The target is a DUF4176 domain-containing protein: MNNKKLLPLGSIIYLQEGTQKLMIVGRGVIFDDEETGEQVFADYMGVLYPLGLQTESTIFFQHENIDKVVFEGYSDEEEDRFLEIYNTWTKTLTVPRKVIK

The starting design is an 82-residue minibinder: SNRIRAEGIDIEFLGVDRLEESDDELIVAARLRLSEGSNTISIIFFFAVSKDGTPEALKKNFPLSPEAVEFTARQIRRALAQ

Here is the predicted structure of the unmutated complex.
Amino acid sequence: MNNKKLLPLGSIIYLQEGTQKLMIVGRGVIFDDEETGEQVFADYMGVLYPLGLQTESTIFFQHENIDKVVFEGYSDEEEDRFLEIYNTWTKTLTVPRKVIK
Amino acid sequence: SNRIRAEGIDIEFLGVDRLEESDDELIVAARLRLSEGSNTISIIFFFAVSKDGTPEALKKNFPLSPEAVEFTARQIRRALAQ
């Protein structure tokens, strides 16, 4: 994993080739890929802005998929501690990154 | 039991991994599976476990009710005692 600075929860972004704003509502998500049954990793879970959480509209993506940051969410010293621990955790991670199919 | 239902969300404790240990605390990653209707994800929550074994949640990556946090803390304590 690259040493990167995740965006805070509540950040609003566009994906590459995306036309809709997404709001980041989850970070560091490991899930069972329904197609393969194997665990995979995504940096972010997003929802359509301003619709919010809908059962059919959650989108998983990687930091590298972000084209533009429209708004950077709230950040304080707790966020800084989270990012430090997150970076340590991701270096031990052996779960493959989700590939969009 | 390693499952509860809180605020309409089904929560399953999948395990805990040790990340960093110091004289004062142990940082762990708890893995939970969350289900609501057709949505199912697994997410990681970081806890700091004090010397007396009490887990305390660090900043969350996903909103969890106080009941879900307390459940997770109990599961971490049980898992680390094994």
């Amino acid at each position: 994993m690259n040493n990167k600075k995740l965006l805070p929860l509540g950040s609003i972004i566009y994906l590459q080739e995306g036309t809709q704003k997404l709001m980041i509502v989850g970070r560091g998500v490991i899930f069972d890929d329904e197609e393969t049954g194997e665990q995979v990793f995504a940096d972010y879970m997003g929802v359509l802005y301003p619709l919010g959480l809908q059962t059919e509209s959650t989108i998983f993506f990687q930091h590298e998929n972000i084209d533009k940051v429209v708004f950077e969410g709230y950040s304080d010293e707790e966020e800084d501690r989270f990012l430090e621990i997150y970076n340590t955790w991701t270096k031990t991670l052996t779960v493959p990154r989700k590939v969009i199919k | 039991s390693n499952r509860i239902r809180a605020e309409g969300i089904d929560i399953e404790f999948l395990g805990v991994d040790r990340l960093e240990e110091s004289d004062d605390e142990l940082i762990v990653a708890a893995r939970l599976r969350l289900s609501e209707g057709s949505n199912t994800i697994s997410i990681i929550f970081f806890f700091a476990v004090s010397k007396d074994g009490t887990p305390e949640a660090l900043k969350k990556n996903f909103p969890l009710s106080p009941e879900a946090v307390e459940f997770t803390a109990r599961q971490i304590r049980r898992a680390l005692a094994q």

The site has two main parts. A target helix presents the hydrophobic side chains F82, I85, Y86 and W89, bordered by the charged E78, E79 and R81. Beside it, target strands offer the backbone of R27 and I30 for hydrogen bonding, and M45 and F60 for packing. The binder meets this surface with its own strands and a loop. All effects on binding described here are estimated from computed structures, and none has been tested by experiment. Each design is made from, and compared with, the best so far, called the template.

The first design is F46->L + F62->L. F46, on the binder's fourth strand, nestles among target F82, I85, Y86 and W89, while F62, in the binder's loop, rests on target M45. The pair is predicted to be strongly deleterious, and no reliable binding pose emerges. Leucine is hydrophobic but may be too small to replace an aromatic ring; either mutation could be responsible.

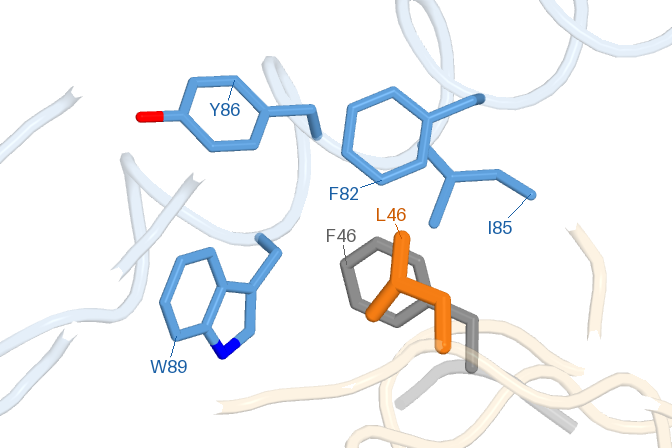
F46->L is shown with target F82, I85, Y86 and W89, with the old side chain in gray, the new one in orange and target residues in blue. Only one of the repeated predictions is pictured each time, with dashes for its possible hydrogen bonds; the text counts only contacts that most of the models share.

F46->V + N61->W changes the same phenylalanine along with a loop asparagine that hydrogen-bonds to the backbone of target R27 and lies against R27 and F82. This design ranks far lower, and its placement on the target is uncertain. Valine may leave a hollow against the helix, tryptophan may crowd the loop, or both.

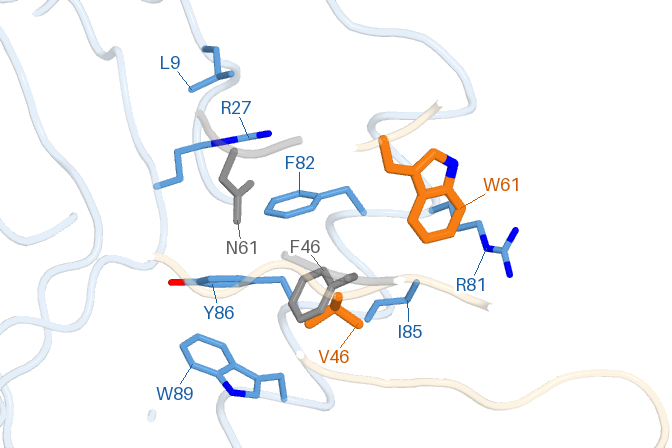
N61->W + F46->V is laid onto the template's pose, with target L9, R27, R81, F82, I85, Y86 and W89.

S42->Q alters a fourth-strand residue whose backbone hydrogen-bonds to that of target I30. The mutation is predicted to be beneficial, and this design becomes the template. The backbone bond persists, and binder F62 gains a contact with target G26. Glutamine itself adds no steady contact, so the reason for the gain is unclear.

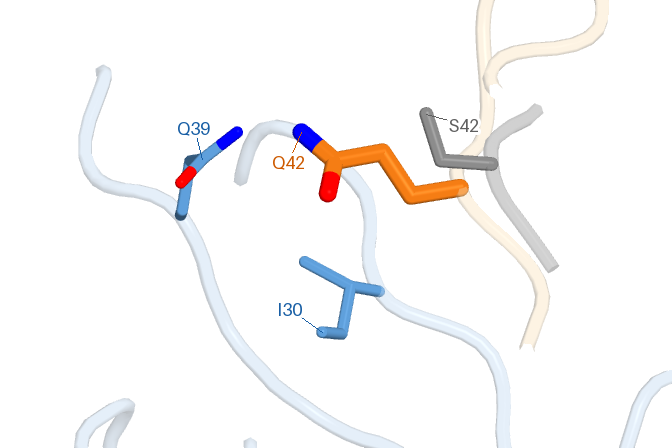
S42->Q appears beside target I30 and Q39.

Next door, I43->N replaces an isoleucine that only grazes target G28. The design underperforms badly in silico, yielding no dependable complex. So light a contact hardly explains the loss; perhaps the isoleucine supports the binder's own fold, as hydrophobic strand residues often do.

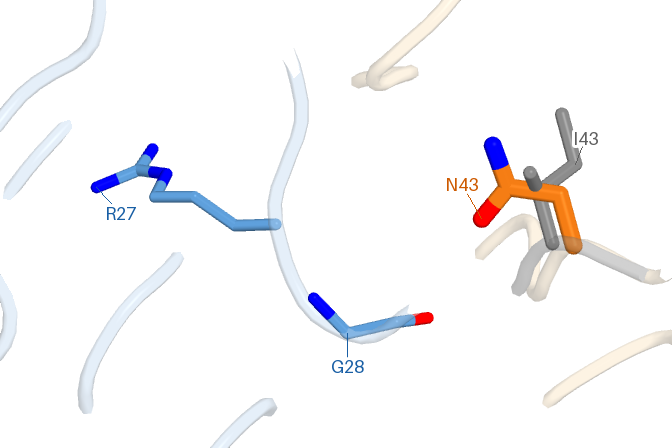
I43->N is shown near target R27 and G28.

F46->L + P63->G shrinks the side chain facing the target helix and removes a loop proline that brushes target V25. It is predicted to diminish binding sharply, with no trustworthy pose. Lost aromatic packing is a suspect shared with the first design, although glycine could also loosen the loop.

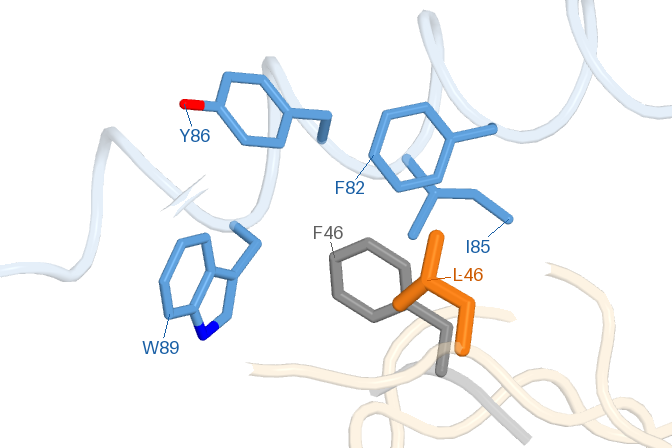
F46->L faces target F82, I85, Y86 and W89.

N61->R changes the loop asparagine alone. In the template, both its backbone and its side chain hydrogen-bond to the backbone of target R27, and it fits against R27 and F82. The design ranks far lower and cannot be placed with confidence. A long, positive arginine probably cannot reproduce the short amide's fit, particularly beside another arginine.

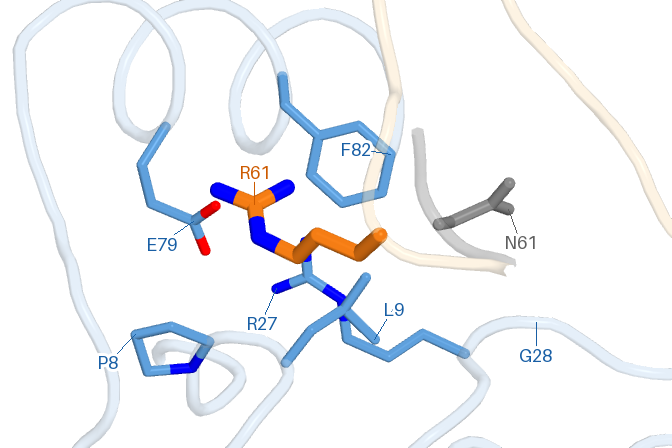
N61->R is laid onto the template's pose, with target P8, L9, R27, G28, E79 and F82.

Q42->D puts an acid at the position paired with the backbone of target I30. It is predicted to be deleterious. Yet the backbone bond survives, D42 packs against I30, and binder D42 and R31 both hydrogen-bond to target Q39. These contacts do not explain the drop, a reminder that added hydrogen bonds need not improve a design.

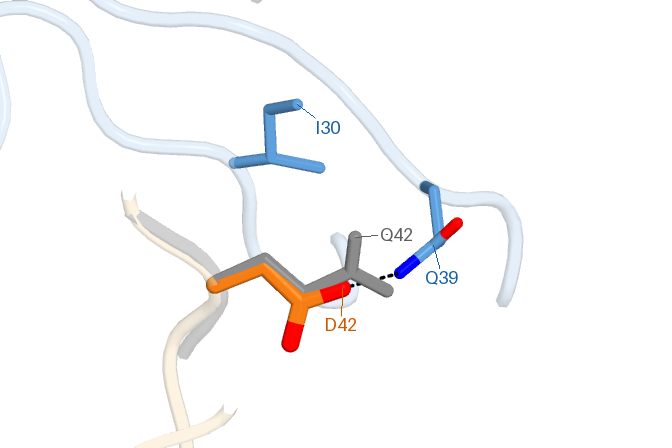
Q42->D sits beside target I30 and Q39.

I43->Y + F46->E changes both the residue skimming target G28 and the ring seated among target F82, I85, Y86 and W89. The result ranks far below the template, without a credible pose. Burying a charge against that hydrophobic patch is likely costly, though the bulky tyrosine may contribute too.

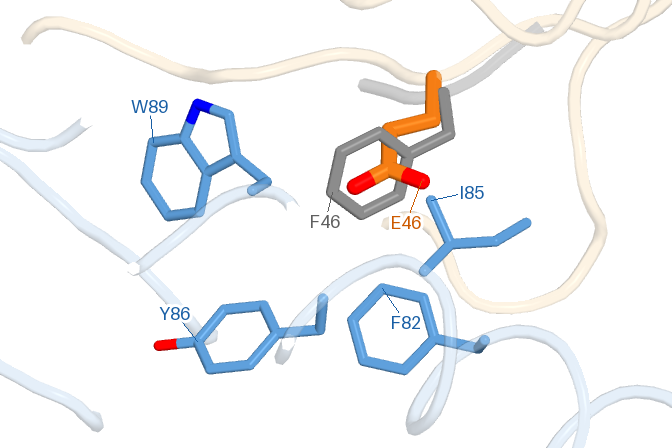
F46->E is laid onto the template's pose, with target F82, I85, Y86 and W89.

K59->N replaces a loop lysine that lies against target E78 and E79 and forms a salt bridge with E79. This is predicted to boost binding, and N59 joins Q42 in the template. The asparagine makes no lasting target contact, so the interface offers no direct explanation. Exposed salt bridges often contribute little, and asparagine may better suit the loop's shape.

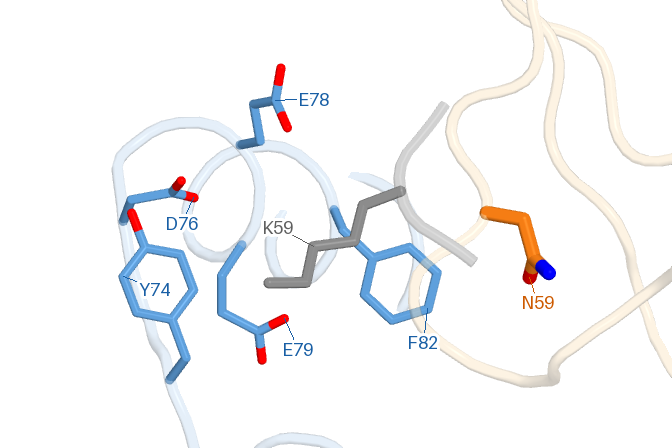
K59->N is shown with target Y74, D76, E78, E79 and F82.

K60->H changes the neighboring lysine, which touches target E78 and F82, forms a salt bridge with E78 and hydrogen-bonds through its backbone to target R27. The predicted effect is neutral, so the template stands. Histidine only brushes target L9, R27 and F82, suggesting that the lysine's contacts are dispensable.

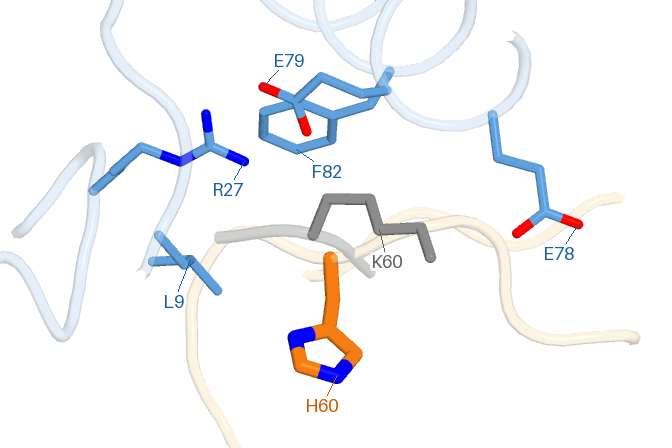
K60->H appears with target L9, R27, E78, E79 and F82.

L58->R puts a charge in place of a loop leucine that leans on target R81. The design ranks about level and is not kept. Arginine makes just glancing contact with target F82 and I85, while binder E20 gains a salt bridge to target R81 that may offset the lost packing.

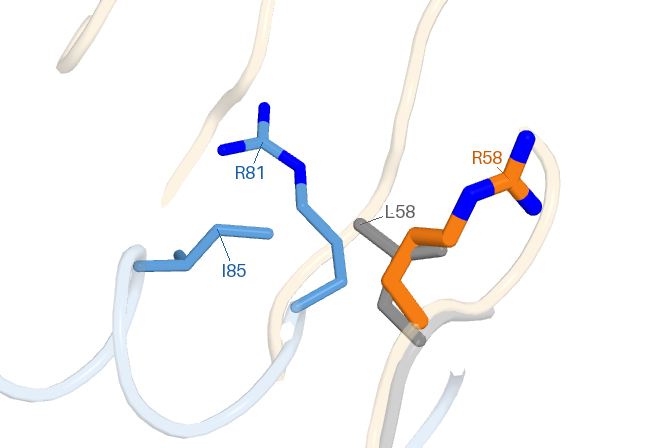
L58->R is shown near target R81 and I85.

I44->P + K60->A changes a fourth-strand residue resting on target W89, plus the lysine that engages target R27, E78 and F82. Together they are predicted to be neutral, and the template is unchanged. Proline still meets W89, alanine just reaches target L9, and binder N59 settles against target E78. Again the lysine appears replaceable, and proline seems tolerated despite usually disrupting strands.

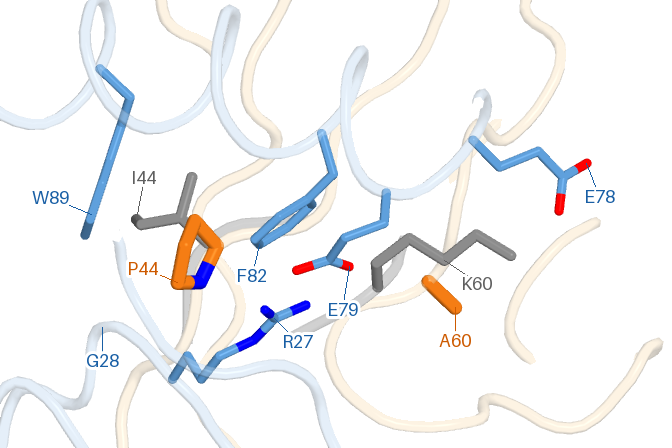
K60->A + I44->P is shown with target R27, G28, E78, E79, F82 and W89.

N61->D swaps the amide bonded to the backbone of target R27 for an acid of similar size. It is predicted to diminish binding greatly. Aspartate retains a hydrogen bond to that backbone, forms a salt bridge with R27 and contacts target L9 and F82, but the backbone-to-backbone bond disappears. Binder K60 also loses its bond to R27 and its packing on target E78, and binder I41 leaves target F60. As with arginine, the likely lesson is that this spot depends on asparagine's precise hydrogen-bonding geometry.

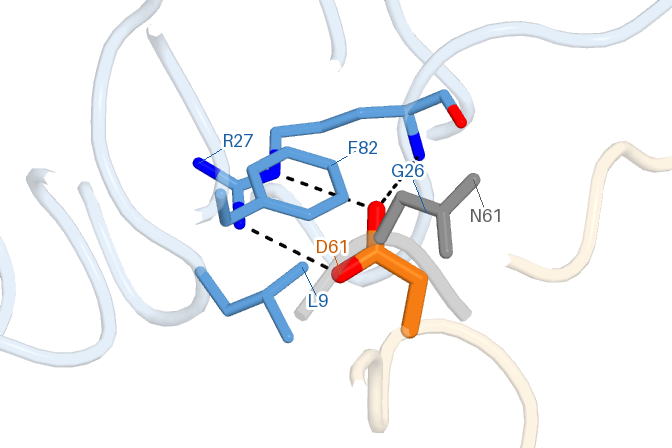
N61->D sits among target L9, G26, R27 and F82.

Q42->L makes a hydrophobic replacement for the glutamine, which in this template both pairs with and packs against target I30. The design underperforms in silico. Leucine keeps both interactions, leaving the preference for glutamine unexplained.

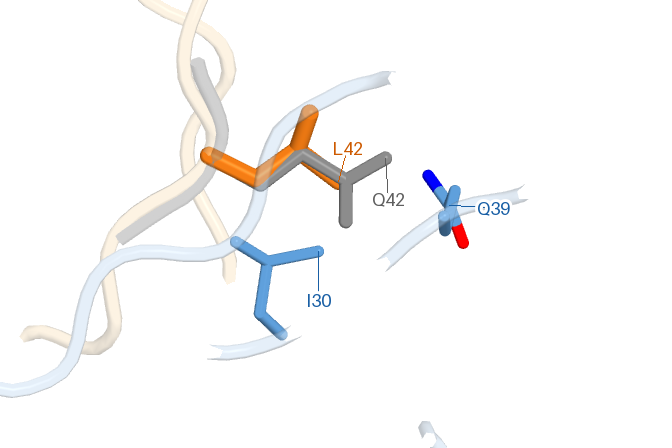
Q42->L appears beside target I30 and Q39.

N39->L + I44->P changes two fourth-strand residues: an asparagine with no persistent target contact and the isoleucine on target W89. The pair outperforms the template in silico, and both mutations are carried forward. L39 packs against target T55, T58 and F60, binder E36 reaches T55, and P44 stays on W89. Extended hydrophobic packing is a plausible reason, but neither mutation is tried alone, so the credit remains shared.

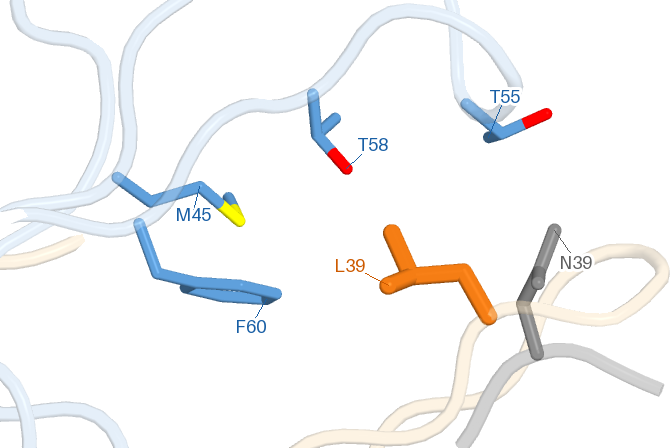
N39->L is shown with target M45, T55, T58 and F60.

Q42->W + K60->V enlarges the residue paired with target I30 and replaces the lysine contacting target R27, E78 and F82. The ranking is essentially unchanged, and neither mutation is kept. Tryptophan holds the I30 contacts and spreads onto target F31 and D32, valine keeps only the backbone bond to R27, and binder N59 picks up target E78 and E79. Gains and losses may cancel, or each may be small.

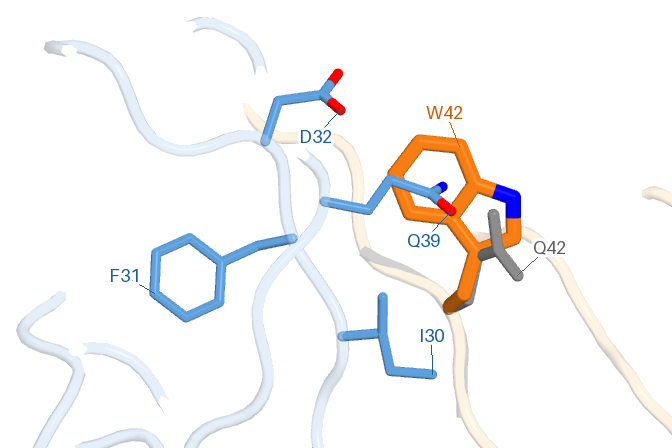
Q42->W lies near target I30, F31, D32 and Q39.

I27->E + I41->K introduces charges at two binder positions: I27, on the third strand, touches target I85, and I41, on the fourth, contacts target V29, M45 and F60. The combination is predicted to be strongly deleterious. E27 keeps I85 and adds a salt bridge to target R81, but K41 loses F60. Binder E20 also loses its hydrogen bond to target T88, and binder E36 its contact with target T55. Either charge may be poorly accommodated against these hydrophobic surfaces.

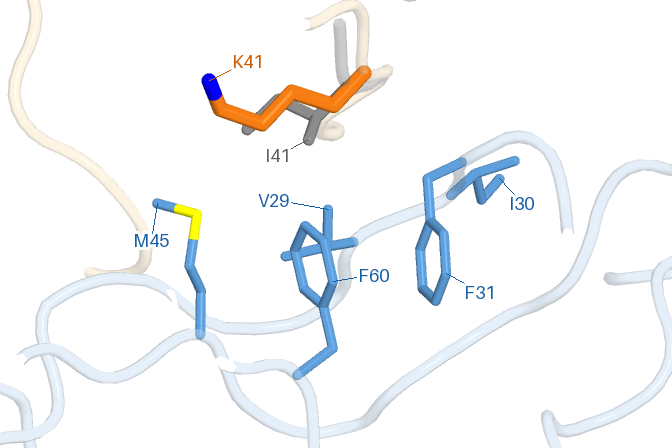
I41->K is shown with target V29, I30, F31, M45 and F60.

I27->V trims one carbon from the binder side chain touching target I85. It is predicted to be neutral, and the template keeps isoleucine. Valine still reaches I85, so a smaller hydrophobic residue appears sufficient.

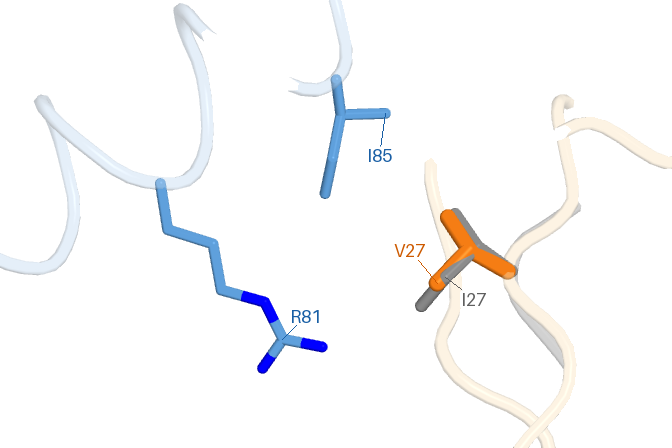
I27->V appears beside target R81 and I85.

The best design overall carries N39->L + S42->Q + I44->P + K59->N. It ranks far higher than the start, and its interface is predicted with confidence.

Its sequence is: SNRIRAEGIDIEFLGVDRLEESDDELIVAARLRLSEGSLTIQIPFFFAVSKDGTPEALNKNFPLSPEAVEFTARQIRRALAQ

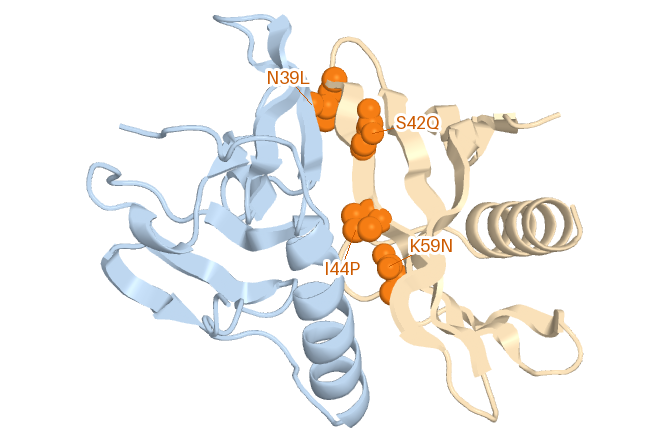
The whole final complex shows the target in pale blue and the binder in pale orange, with side chains that differ from the start as orange spheres.

Against this target, the predictions favor hydrophobic packing combined with backbone hydrogen bonds. On the helix side, they favor phenylalanine at binder position 46, facing target F82, I85, Y86 and W89, although every replacement there comes with a second mutation. Binder L19, P44 and isoleucine or valine at 27 provide the surrounding packing. Toward the target's strands and adjoining loop, the favored design presents hydrophobic L39, I41 and F62 and retains I43. Asparagine is preferred at binder position 61, bonded to the backbone of target R27, and glutamine at 42, paired with target I30.

The charged rim appears less demanding: binder positions 58 and 60 tolerate the substitutions tried, and asparagine ranks above lysine at 59 despite giving up a salt bridge. The predictions argue against replacing binder N61, making position 43 polar, or putting aspartate or leucine at 42. They also disfavor designs that shrink F46 or place charges against the hydrophobic patches.